User: How does this nanobody sit on its target, the co-chaperonin GroES?

Target: MNIKPLADRVLIEPISIEDKTESGIILPDTADKEKPEQGRVIEVGPGRPNKPMGVKKGDKVLFTKYGPNEIKIDNKEYLIAREEDILAILE

Starting nanobody: QVQLVESGGGLVQAGGSLRLACIASGRTSDIKTVAWFRQAPGKEREFVAAISRRSGIPYYGESVKGRFTISRDNAKNTVYLQMNRLKPEDTAVYFCAAVLRWVADVQAEENYGFWGQGTQVTVSS

Predicted structure:
Amino acid sequence: MNIKPLADRVLIEPISIEDKTESGIILPDTADKEKPEQGRVIEVGPGRPNKPMGVKKGDKVLFTKYGPNEIKIDNKEYLIAREEDILAILE
Amino acid sequence: QVQLVESGGGLVQAGGSLRLACIASGRTSDIKTVAWFRQAPGKEREFVAAISRRSGIPYYGESVKGRFTISRDNAKNTVYLQMNRLKPEDTAVYFCAAVLRWVADVQAEENYGFWGQGTQVTVSS
Repeated sequence: MNIKPLADRVLIEPISIEDKTESGIILPDTADKEKPEQGRVIEVGPGRPNKPMGVKKGDKVLFTKYGPNEIKIDNKEYLIAREEDILAILE
Repeated sequence: QVQLVESGGGLVQAGGSLRLACIASGRTSDIKTVAWFRQAPGKEREFVAAISRRSGIPYYGESVKGRFTISRDNAKNTVYLQMNRLKPEDTAVYFCAAVLRWVADVQAEENYGFWGQGTQVTVSS
């Protein structure tokens, strides 16, 4: 199944943070309740007029835990997020 | 900070049904996904089913798809596993597990940080 996000939406595949990667990202005072999470951009919407998207396919991103909506594709968990829920691109 | 207790295990004849419950306590609002895994003697632990507590979206292992149904009741902090058309091959200790973050592979046991003690299910022929 091929999903094409609309407007400023982004399809994200979550990334497990089980070892050193989590220890290298220090969150401010948002506490563990709203600890940002990581994912990989799978598809990017076309954006809005005069508002080009700031992320692209393949980007590793940091996003807010409660911003995205969950979607199931082939028994796997993916997320649909608004670009504003993406906090940073990780290199 | 999250504790899980399984219940509902027991002995049942082949073709029968059994319903397991996983009752969560502690910081239950932080739970993203609850899953069931099982382990038969001498075998590796196997994914059975998972459910997202926020969305209610279920995930099933191939060996149980169509026979088992996972559901949740967030008001009671409980996840249920309805097991129908049971086979002797379903005999195992069933464990409830939870993870507090988004993960792509809900079937990978290494993503789950909180585990119950397990409940025995025995299916006789």

Advisor: The binder's Lys32 in CDR1 and Ser52, Ser55 and Tyr59 in CDR2 converge on target Glu70. In CDR3, Trp102 nestles among target side chains, and Ala104 pairs its backbone with that of target Glu77. Numbering is sequential along each chain. All structures and outcomes here are computed, with no experimental confirmation.

User: Binder Ile57 rests against target Glu70 and Lys72. What does I57F do to engagement?

Advisor: Weaker engagement is predicted. The mutant has no reliable placement, so I can only infer that the ring is too bulky here. The starting design remains the running best.

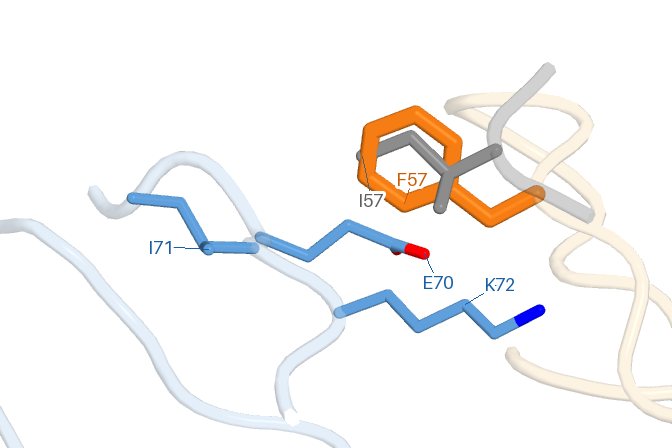
I57F beside target Glu70, Ile71 and Lys72, with the old side chain gray, the new one orange and target residues blue. Throughout, dashed lines are the polar contacts of just the one model drawn; a bond that most other predictions lack is treated as absent in the text.

User: Binder Lys32 forms salt bridges with target Glu70 and Glu77. Is K32Y harmful or helpful?

Advisor: Very harmful, by prediction, and no convincing arrangement emerges. Tyrosine has no positive charge, which probably leaves the two neighbouring acids poorly compensated.

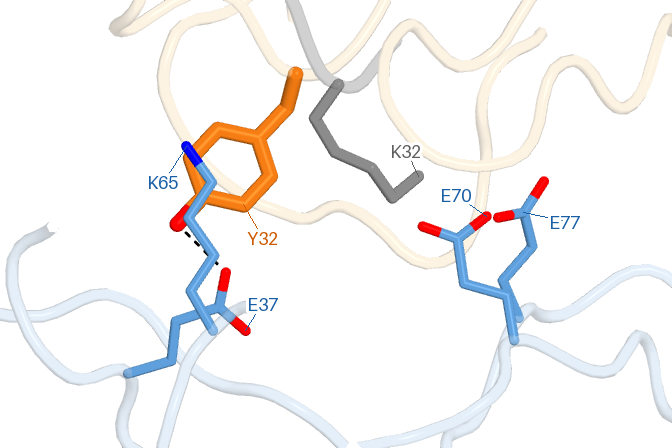
K32Y with target Glu37, Lys65, Glu70 and Glu77.

User: Binder Val103 hydrogen-bonds through its backbone to target Glu77. Which way does binding move with V103L?

Advisor: No real shift is predicted. Leucine only grazes target Pro14, Ser16 and Glu77, and the backbone bonds from binder positions 103 and 104 to Glu77 disappear. The contacts don't explain why that costs so little.

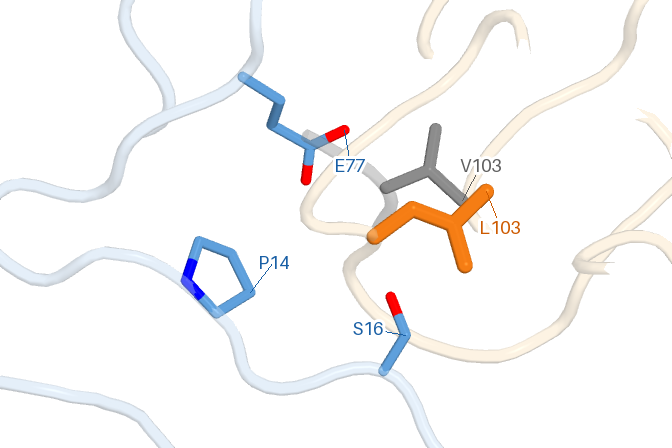
V103L with target Pro14, Ser16 and Glu77.

User: Does V103I, replacing that same valine, strengthen binding?

Advisor: No, predicted binding stays about the same. The backbone bond to target Glu77 persists, and a little more hydrocarbon apparently adds nothing. Neither substitution is carried forward.

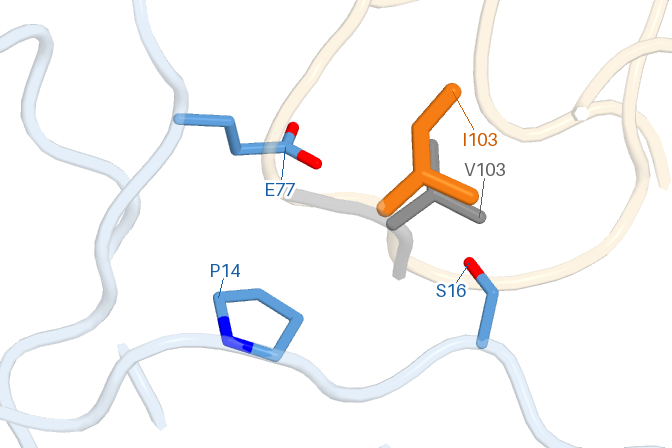
V103I with target Pro14, Ser16 and Glu77.

User: Binder Tyr59 hydrogen-bonds to target Glu70 and lies against Lys72, Asn75 and Lys76. Y59N: good idea or bad?

Advisor: Bad idea; predicted binding drops. The placement becomes uncertain, but asparagine is probably too short to cover the surface the ring spans.

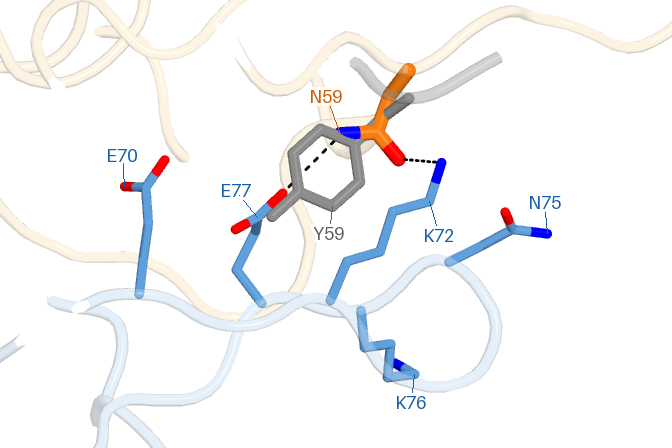
Y59N with target Glu70, Lys72, Asn75 and Lys76.

User: Binder Asp30 only brushes target Lys65 and Tyr66. What should I expect from D30W?

Advisor: Probably no change in modelled engagement. Tryptophan leans on target Lys33, and binder Arg101 gains a hydrogen bond to the backbone of target Ile17. These additions may be too peripheral to matter, and Asp30 stays.

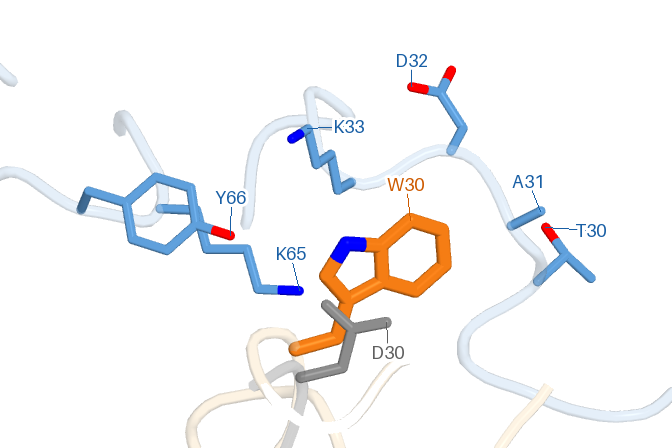
D30W with target Lys33, Lys65 and Tyr66.

User: Binder Arg101 skims target Ser16, Ile17, Glu18 and Glu37. Does R101V help or harm the complex?

Advisor: Neither; the prediction is roughly neutral. Valine settles against target Glu37 and the binder shifts position, perhaps trading one fit for an equivalent one. Arg101 is retained.

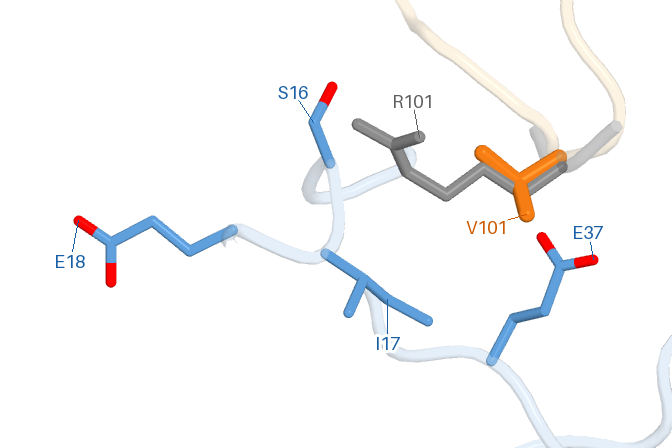
R101V with target Ser16, Ile17, Glu18 and Glu37.

User: Binder Ser52 hydrogen-bonds to target Glu70. In which direction does S52R take binding?

Advisor: Sharply downward, in the prediction, with no dependable placement. Arginine's charge complements glutamate, but a site that a small serine already reaches probably lacks room for it.

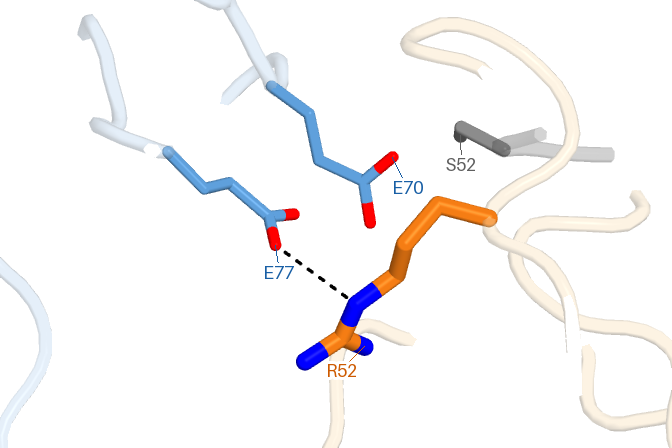
S52R with target Glu70 and Glu77.

User: Back to binder Tyr59, beside target Glu70, Lys72, Asn75 and Lys76. Does Y59R strengthen binding?

Advisor: No, binding is predicted to get much weaker, and the complex has no clear geometry. Like asparagine, arginine gives up the ring. It also brings positive charge near two target lysines, which may explain the larger penalty.

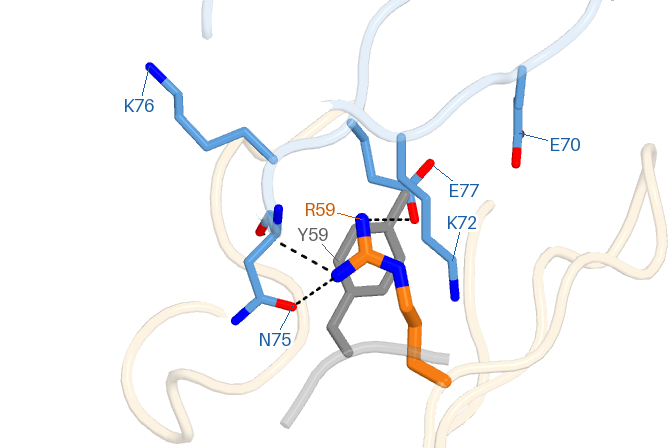
Y59R with target Glu70, Lys72, Asn75 and Lys76.

User: Binder Trp102 touches target Pro14, Glu37, Phe63, Glu70, Glu77 and Leu79. Its backbone hydrogen-bonds to Glu37, and its side chain to the backbone of target Lys65. Is W102E a good idea?

Advisor: A bad one; computed binding falls steeply, leaving no trustworthy placement. The likely cause is losing a ring from a partly hydrophobic pocket while adding negative charge among glutamates.

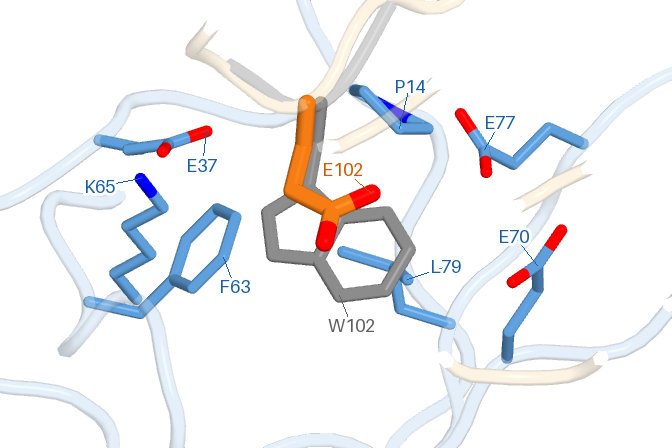
W102E laid onto the earlier design's pose, with target Pro14, Glu37, Phe63, Glu70 and Leu79.

User: For the same tryptophan in that pocket, what is the consequence of W102Y?

Advisor: Stronger engagement is predicted, and this mutant becomes the running best. Tyrosine keeps both hydrogen bonds and all the packing except against target Glu77. Elsewhere, binder Tyr59 loses its bond to target Glu70, and binder Val103 its bond to Glu77. The contacts alone don't explain the gain, though a smaller ring may fit more comfortably.

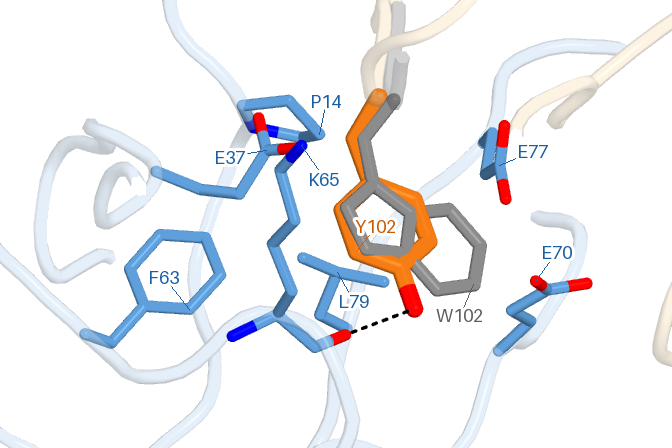
W102Y with target Pro14, Glu37, Phe63, Lys65 and Leu79.

User: Binder Phe114, in CDR3, has no lasting contact with the target. On top of W102Y, is F114V harmful or helpful?

Advisor: Neither, as modelled. Valine finds no regular partner either, so the position probably contributes little.

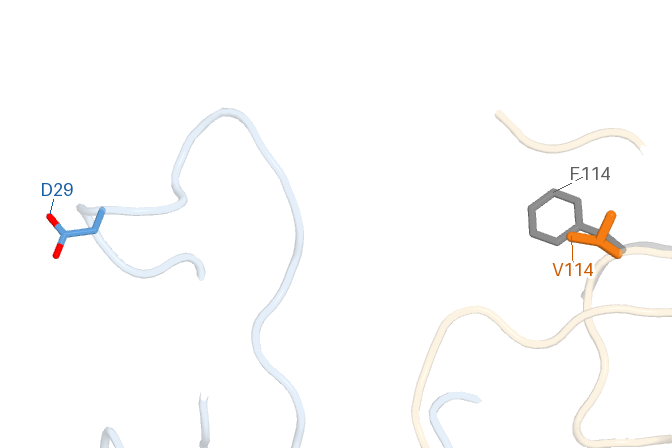
F114V with target Asp29.

User: Binder Tyr102 now fills the pocket and bonds to target Glu37 and Lys65. Where does Y102F send binding?

Advisor: Neither up nor down, by prediction. Phenylalanine keeps the packing and the Glu37 bond but loses the bond to Lys65, while binder Arg54 gains a salt bridge with target Glu70. The ring seems to matter more than the hydroxyl, although that bridge could be compensating. Tyr102 stays.

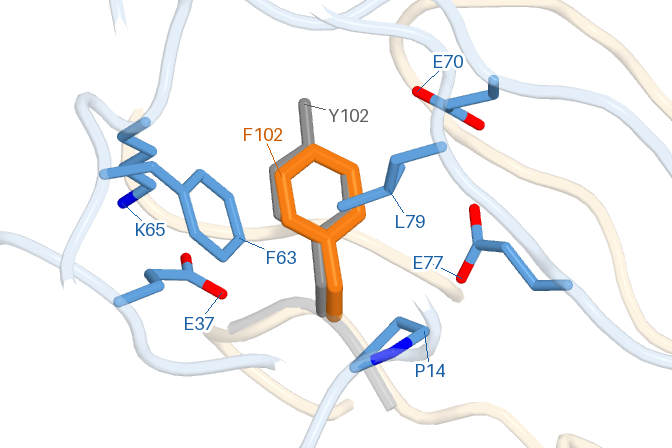
Y102F with target Pro14, Glu37, Phe63, Lys65 and Leu79.

User: Binder Ser55 touches and hydrogen-bonds to target Glu70. Does S55N strengthen binding?

Advisor: No, it is expected to weaken it. Asparagine keeps both contacts and adds a bond to that glutamate's backbone, so the contacts don't account for the loss. An extra hydrogen bond need not improve a design.

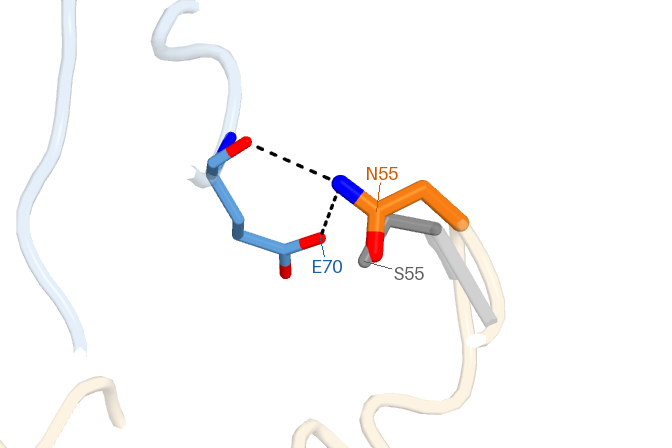
S55N with target Glu70.

User: Binder Phe114 still has no consistent target partner. F114A: good idea or bad?

Advisor: Neither, really; predicted binding holds steady. Alanine, like valine, makes no stable contact, again suggesting a position outside the interface. The running best keeps Phe114.

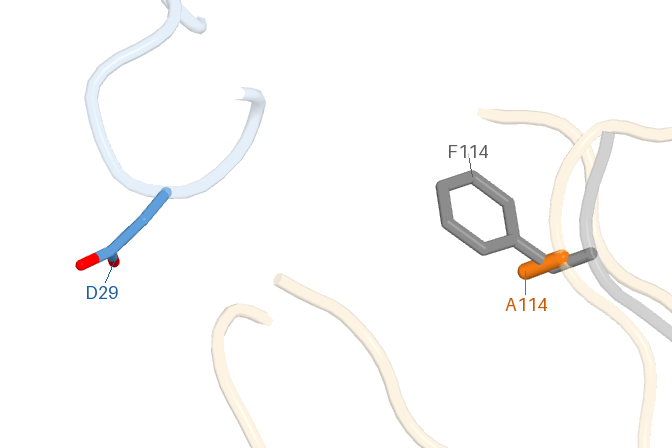
F114A with target Asp29.

User: Binder Val103 now lies only loosely against target Pro14, Ser16 and Glu77. What follows from V103R?

Advisor: The prediction is stronger engagement, making W102Y/V103R the running best. Arginine presses against target Ser16, and binder Arg101 gains a hydrogen bond to the backbone of target Pro36. A long, charged side chain may suit this polar edge, though no new salt bridge appears. The leucine and isoleucine mutants still carry Trp102, so comparison with them is imperfect.

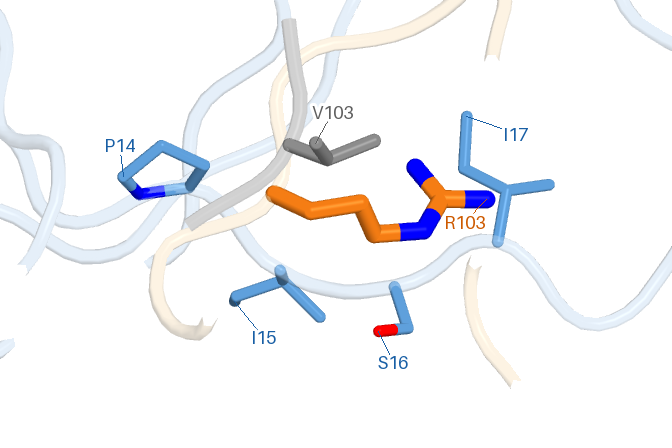
V103R with target Pro14, Ile15, Ser16 and Ile17.

User: The backbone of binder Pro58 hydrogen-bonds to target Lys72. Is adding P58T helpful or harmful?

Advisor: It is predicted to be roughly neutral. Threonine preserves the bond, presumably because either residue supplies the same carbonyl. Binder Arg101 also gains a bond to the backbone of target Lys35, without evident benefit. Pro58 stays.

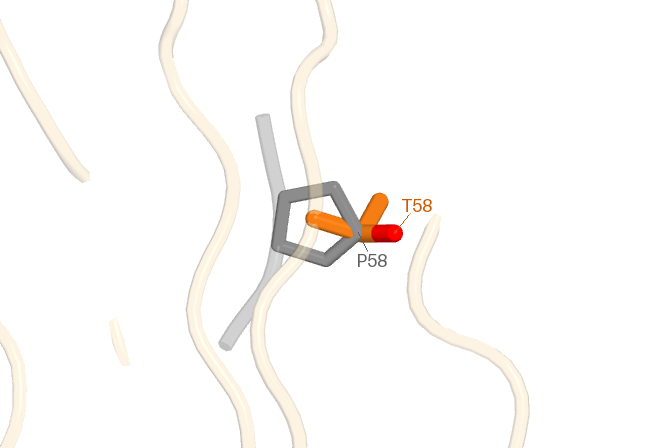
P58T, with no target residue near enough to be drawn.

User: In the running best, binder Arg54 lies on target Tyr66 and hydrogen-bonds to its backbone. Which way does R54L move binding?

Advisor: Computed binding stays about level. Leucine loses the hydrogen bond but still rests on Tyr66, suggesting that nonpolar contact is enough here. The substitution is not kept.

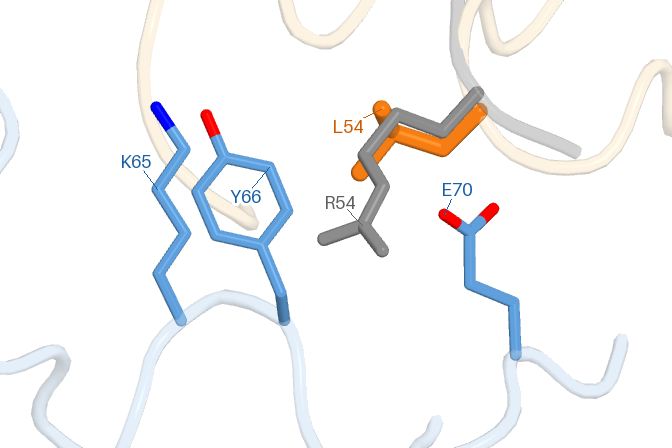
R54L with target Lys65, Tyr66 and Glu70.

User: Which design comes out best overall?

Advisor: W102Y/V103R, which is predicted to be far better than the start, with moderate confidence in its modelled interface.

Its sequence: QVQLVESGGGLVQAGGSLRLACIASGRTSDIKTVAWFRQAPGKEREFVAAISRRSGIPYYGESVKGRFTISRDNAKNTVYLQMNRLKPEDTAVYFCAAVLRYRADVQAEENYGFWGQGTQVTVSS

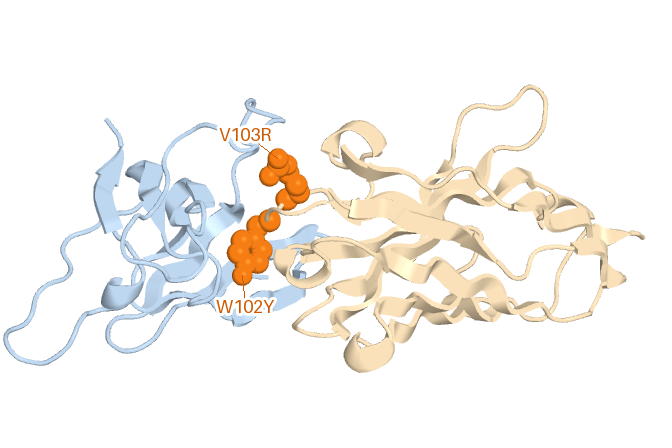
The whole final complex, with the target pale blue, the binder pale orange and the W102Y/V103R side chains as orange spheres.

User: So what does this target want from a binder?

Advisor: The predictions favor an aromatic ring at binder position 102, against target Pro14, Phe63 and Leu79. Tyrosine does better than tryptophan, and phenylalanine about matches tyrosine. Next to it, they favor arginine at 103, reaching target Ser16.

Around target Glu70, they favor the binder's positive Lys32, which also pairs with target Glu77, and the small hydroxyl side chains of Ser52 and Ser55. The binder's aliphatic Ile57 and aromatic Tyr59 cover target Lys72. Backbone hydrogen bonds, including those from binder positions 58, 100, 102 and 104, complete the fit. Positions 30, 54, 58, 101 and 114 tolerate the substitutions tried, without gain.

The predictions argue against an acid at binder position 102, losing the charge at 32, adding bulk at 52, 55 or 57, and replacing the ring at 59, especially with a positive side chain beside the target's lysines.